# Side-chain substitutions in a minibinder against a Fis family regulator

The target was a bacterial Fis family transcriptional regulator.

Target sequence: MPTSKTLKTRNKHRGSSLEDFLKQEGLLEDAQAVAFKRALALKVNDLMKKKRMNKSAMAARMRTSRAAVHRLLDPNNTSVTLATLNRAARSLGCKVKIELVPA

Starting binder: SEEEESEGEVNPQQLVMLAGGRVAVIHIYMKLRKLSRGELEELLSAQRSFLRGLENLPPSVSEEERQRLRAKGERTVRKIQRRLRELAQ

All structures and changes in binding were computed, and none was checked by experiment.

## Glu39Asp and Leu43Glu

The first variant put aspartate in place of Glu39 and glutamate in place of Leu43, in the binder's first helix. Neither original residue touched the target steadily.

In predicted binding, it far outperformed the starting design and became the template, the design on which new substitutions were made. The binder shifted, setting Asp39 against target Lys50, while Glu43 formed a salt bridge with target Lys43. Attraction to these lysines probably outweighed repulsion from nearby target Asp46.

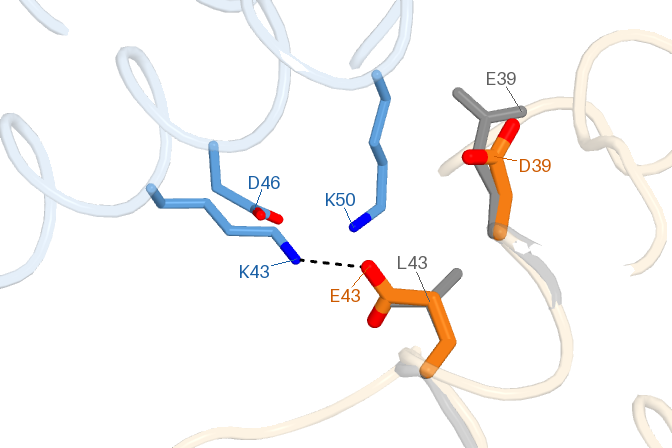
Leu43Glu and Glu39Asp (old side chains gray, new orange) with target Lys43, Asp46 and Lys50 (blue). In every panel, a dashed line is a polar contact in that particular model; the discussion ignores those that don't recur across predictions.

## Lys34Glu and Ala46Gln

Glutamate went in place of Lys34, a loop residue grazing target Lys51, and glutamine in place of helix residue Ala46, which lacked steady contact.

The predicted binding outlook was positive, and both joined the template. Glu34 formed a salt bridge with target Lys51, and Gln46 hydrogen-bonded to target Lys43. Either the charge reversal or the longer polar side chain could have helped.

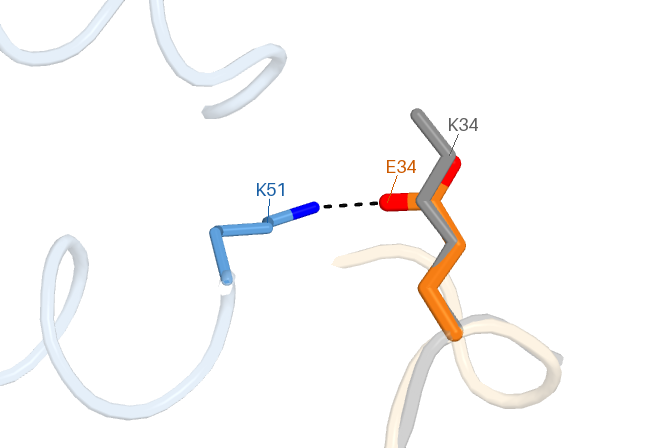
Lys34Glu with target Lys51.

## Val16Ile and Leu69Asn

This variant had isoleucine in place of Val16, a first-strand residue against target Ala35, and asparagine in place of Leu69, a second-helix residue skimming target Glu99 and Val101.

It was predicted to be a much weaker binder than the template and was dropped. No reliable binding arrangement emerged, so contacts could not explain the loss.

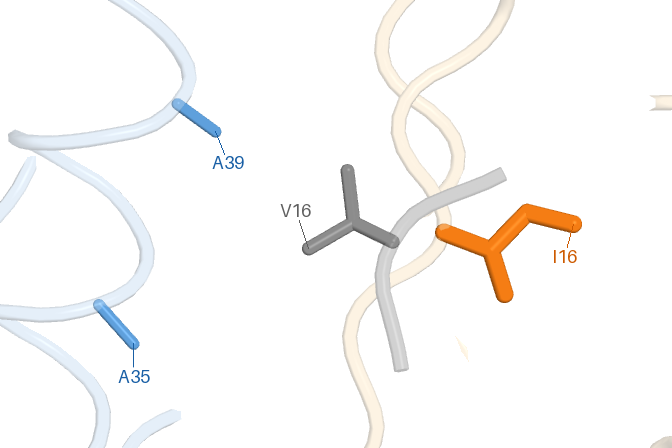
Val16Ile with target Ala35 and Ala39.

## Pro12Val and Glu42Ser

Valine went in place of Pro12, a first-strand residue without steady contact, and serine in place of helix residue Glu42, which paired with target Lys50 but lay near target Asp46.

The pair was predicted to benefit binding and entered the template. Ser42 hydrogen-bonded to target Lys50, and Val12 brushed target Lys43. Serine may have eased charge repulsion, while valine may have steadied the strand by restoring the backbone NH that proline lacks.

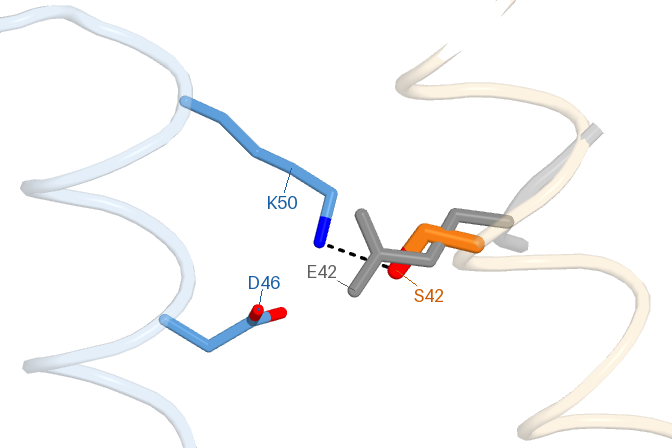
Glu42Ser with target Asp46 and Lys50.

## Ala19Pro and Ile28Val

Proline went in place of first-strand Ala19, whose backbone hydrogen-bonded to target Gln32, and valine in place of second-strand Ile28, which rested against target Lys43 and Cys94.

The modelled hold was neither firmer nor looser, so the template stayed. Those contacts survived, with Pro19 adding target Ala31 and Val28 adding target Leu47. Both side chains apparently did much the same job as before.

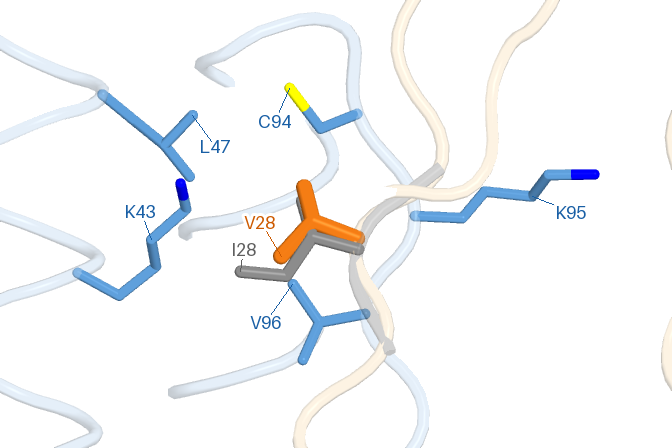
Ile28Val with target Lys43, Leu47 and Cys94.

## Val16Arg and Ala19Lys

The first strand received arginine in place of Val16, by now against target Phe36, and lysine in place of Ala19, beside target Gln32.

Together they produced a predicted loss in binding and were discarded. Arg16 met target Ala39 instead, and Lys19 found no steady partner. Long, charged side chains probably suited this largely nonpolar helix face poorly.

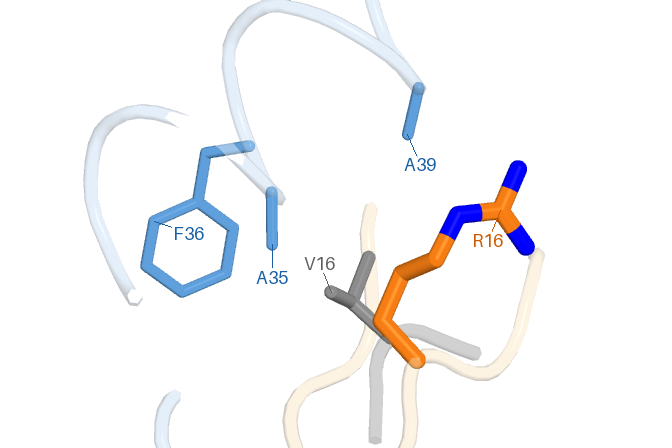
Val16Arg with target Ala35, Phe36 and Ala39.

## Leu18Val and Ile26Lys

Valine went in place of first-strand Leu18, which touched target Leu27 and Gln32, and lysine in place of second-strand Ile26, nestled among target Phe36, Ala39 and Leu40.

Predicted binding fell far below that of the template, which was retained. The variant could not be placed reliably. Burying a charge in a hydrophobic patch was a plausible cause, though shortening Leu18 may have contributed.

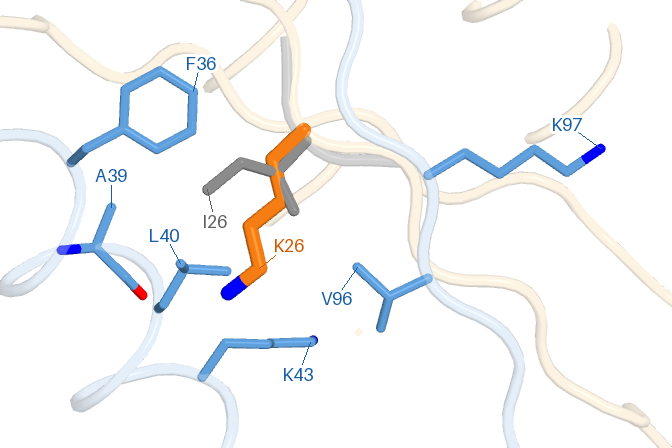
Ile26Lys, overlaid on the template's pose, with target Phe36, Ala39 and Leu40.

## Val16Ala and Arg22Met

This variant had alanine in place of Val16, which leaned on target Phe36, and methionine in place of second-strand Arg22, which just reached target Ala103.

The computed binding outlook was negative, and neither was kept. Met22 lay against target Leu100, Val101 and Pro102, but Ala16 had no steady contact, and binder Val23 and Val61 lost their packing with target Val101. The new contacts apparently did not repay those lost.

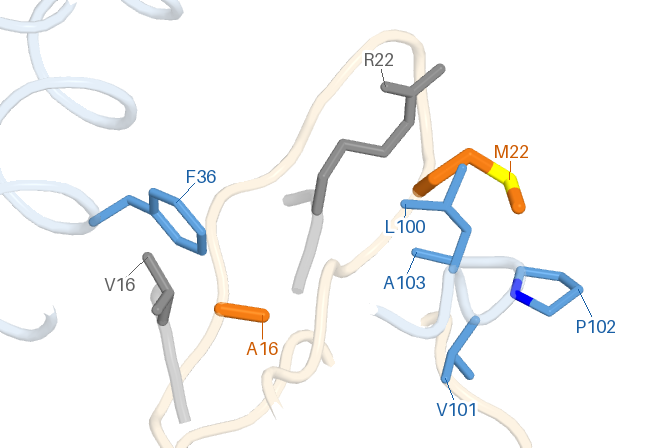
Arg22Met and Val16Ala with target Phe36 and Leu100 through Ala103.

## Ser42Ala and Gln46Glu

The first helix received alanine in place of Ser42, which hydrogen-bonded to target Lys50, and glutamate in place of Gln46, which hydrogen-bonded to target Lys43 and Asp46.

The pair was predicted to be detrimental and was set aside. Ala42 made no steady contact. Glu46 formed a salt bridge with target Lys43 but brought negative charge near target Asp46. That repulsion or the missing serine hydroxyl could have been responsible.

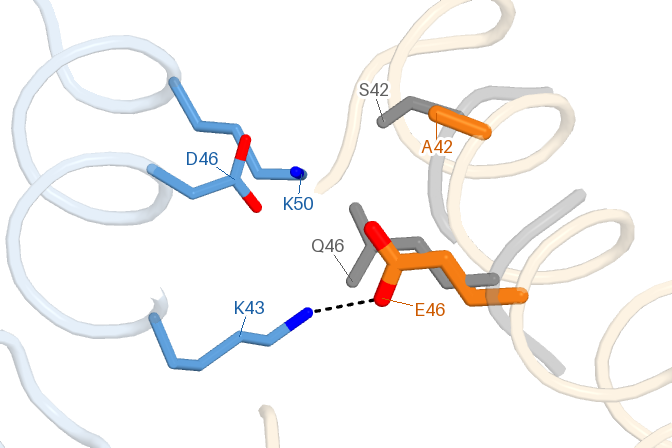
Gln46Glu and Ser42Ala with target Lys43, Asp46 and Lys50.

## Ala24His and Asp39Tyr

Histidine went in place of second-strand Ala24, which touched target Phe36, and tyrosine in place of Asp39, which touched target Lys50.

Judged against the template, the predicted hold was far looser, and the variant was dropped. No dependable complex emerged. Histidine may have crowded a space suited to alanine, and tyrosine removed a potentially useful negative charge.

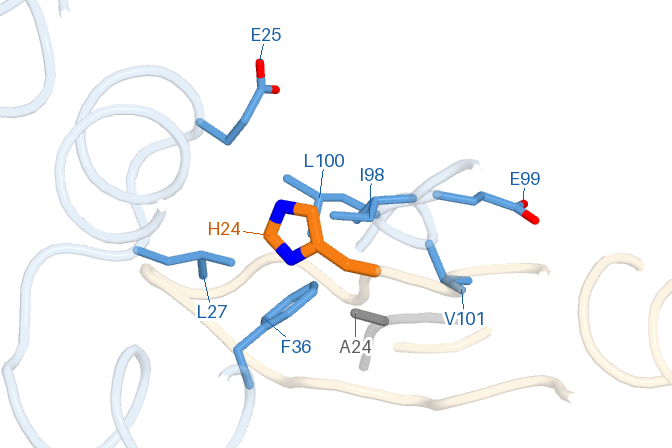
Ala24His, overlaid on the template's pose, with target Leu27, Phe36 and Ile98.

## His27Tyr and Glu43Leu

Tyrosine went in place of His27, and leucine in place of Glu43. The second-strand histidine had contacted target Lys97 and hydrogen-bonded to target Glu99; the glutamate had formed salt bridges with target Lys43 and Lys50.

They produced a large predicted loss in binding and were not adopted. The binder shifted. Tyr27 preserved backbone pairing with target Lys97 but merely rested against target Glu99, while Leu43 had no steady partner. Lost polar interactions at either site probably mattered.

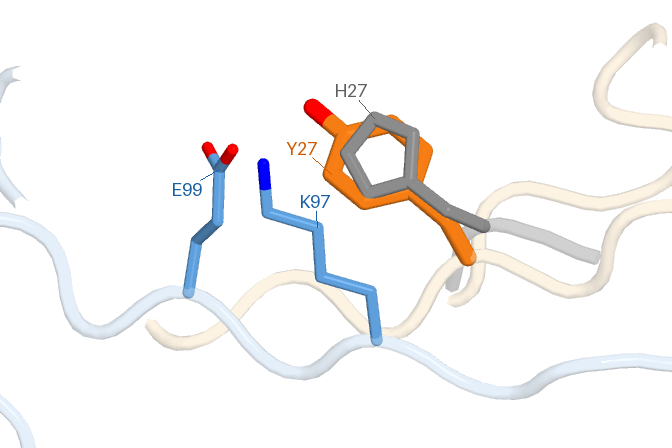
His27Tyr with target Lys97 and Glu99.

## Glu43Leu and Gln46Ala

Leucine in place of Glu43 and alanine in place of Gln46 restored two starting residues. Both outgoing side chains had engaged target Lys43, among other partners.

In predicted binding, the variant greatly underperformed the template, which stayed. The binder moved, leaving Leu43 without steady contact and Ala46 grazing target Ala35. The polar pair had likely anchored the binder's helix.

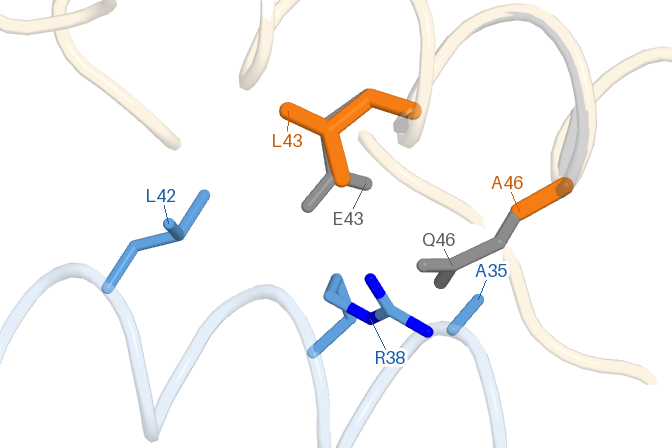
Glu43Leu and Gln46Ala with target Ala35, Arg38 and Leu42.

## Leu18Gln and Val23Phe

Glutamine went in place of Leu18, which lay against target Leu27 and Gln32, and phenylalanine in place of second-strand Val23, which packed and backbone-paired with target Val101.

The predicted binding outlook was strongly negative, and both were discarded. Phe23 kept valine's contacts, whereas Gln18 traded its packing for a backbone hydrogen bond to target Gln32. Lost nonpolar contact was a likely cause, though phenylalanine's bulk could not be excluded.

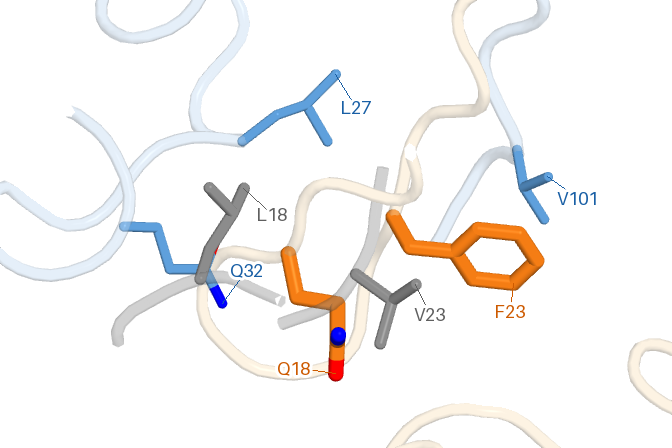
Val23Phe and Leu18Gln with target Leu27, Gln32 and Val101.

## Lys31Gly and Glu43Asp

This variant had glycine in place of second-strand Lys31, which skimmed target Gly93, and aspartate in place of Glu43, which bridged target Lys43 and Lys50.

It was modelled as the weaker binder, so the template remained. Gly31 lacked steady contact, and Asp43 kept only the bridge to target Lys50 while staying near target Asp46. Aspartate was perhaps too short to reach both lysines, and glycine may have loosened the strand.

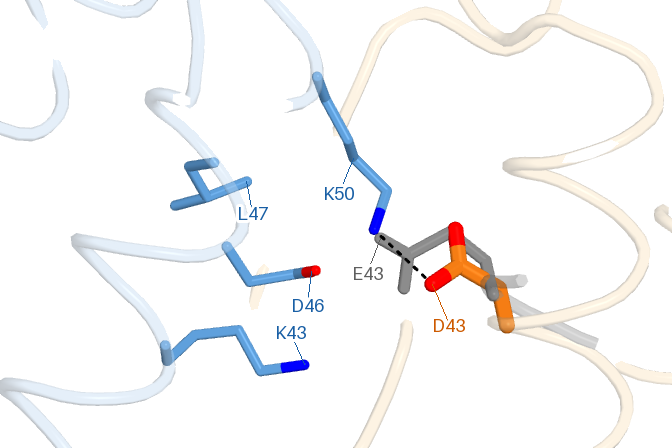
Glu43Asp with target Lys43, Asp46 and Lys50.

## His27Trp and Glu34Gln

Tryptophan went in place of His27, the partner of target Lys97 and Glu99, and glutamine in place of Glu34, which formed a salt bridge with target Lys51.

The pair was predicted to be highly detrimental and was dropped. Without a trustworthy bound structure, the larger ring and the lost charge remained only possible explanations.

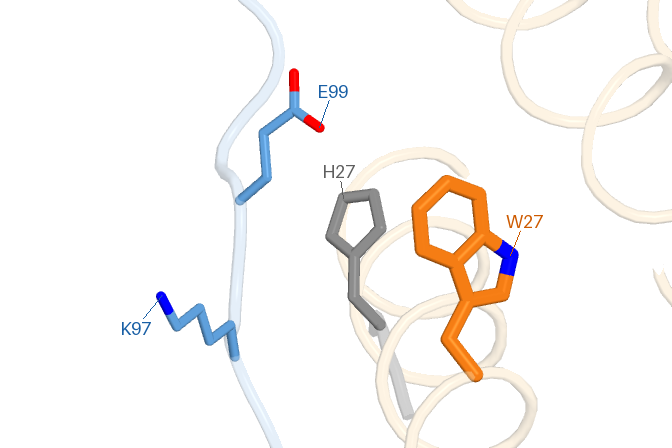
His27Trp, overlaid on the template's pose, with target Lys97 and Glu99.

## Ile28Lys and Glu43Gln

Lysine went in place of Ile28, which touched target Lys43 and Cys94, and glutamine in place of Glu43, which paired with target Lys43 and Lys50.

The computed hold was much looser than the template's, and neither was kept. Lys28 touched target Leu47 and Cys94 but brought positive charge near target Lys43, while Gln43 had no steady contact. Added repulsion and lost attraction may both have contributed.

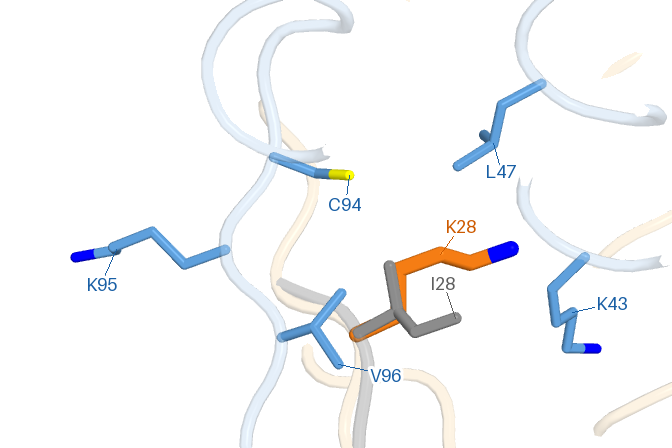
Ile28Lys with target Lys43, Leu47 and Cys94.

## What this target wants from a binder

The best design carried Asp39, Glu43, Glu34, Gln46, Val12 and Ser42, and was predicted to bind far better than the starting binder.

Final sequence: SEEEESEGEVNVQQLVMLAGGRVAVIHIYMKLRELSRGDLESELSQQRSFLRGLENLPPSVSEEERQRLRAKGERTVRKIQRRLRELAQ

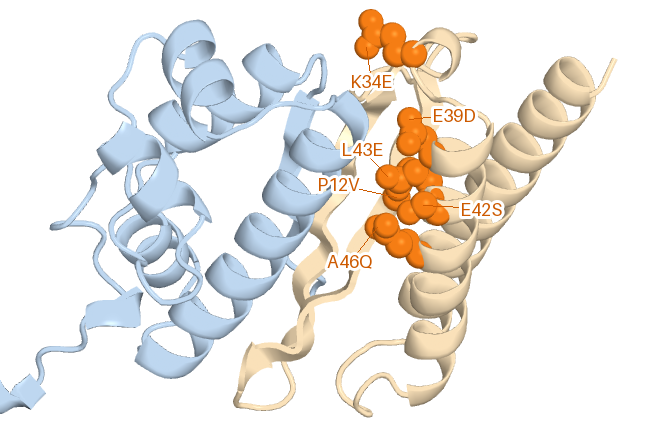
The final complex, with the target pale blue, the binder pale orange and the substituted side chains as orange spheres.

The predictions favored a binder whose second strand paired through the backbones of Val23, Val25, His27 and Tyr29 with target Val101, Glu99, Lys97 and Lys95. Binder His27 and Arg68 also offered polar side chains to target Glu99. Alongside, nonpolar binder residues covered the target's helix: Val16, Ala24 and Ile26 around target Phe36, flanked by binder Leu18 and Ile28.

Facing target Lys43, Lys50 and Lys51, they favored acidic side chains at binder positions 34, 39 and 43, with glutamate's reach at 43. Neutral hydrogen-bonding side chains suited binder positions 42 and 46, near target Asp46.

They disfavored variants that put charged or polar groups on the binder's nonpolar face, shortened Val16 or Leu18, enlarged Ala24 or His27, or replaced Glu43. Because every variant paired two substitutions, these preferences for single positions remained inferences.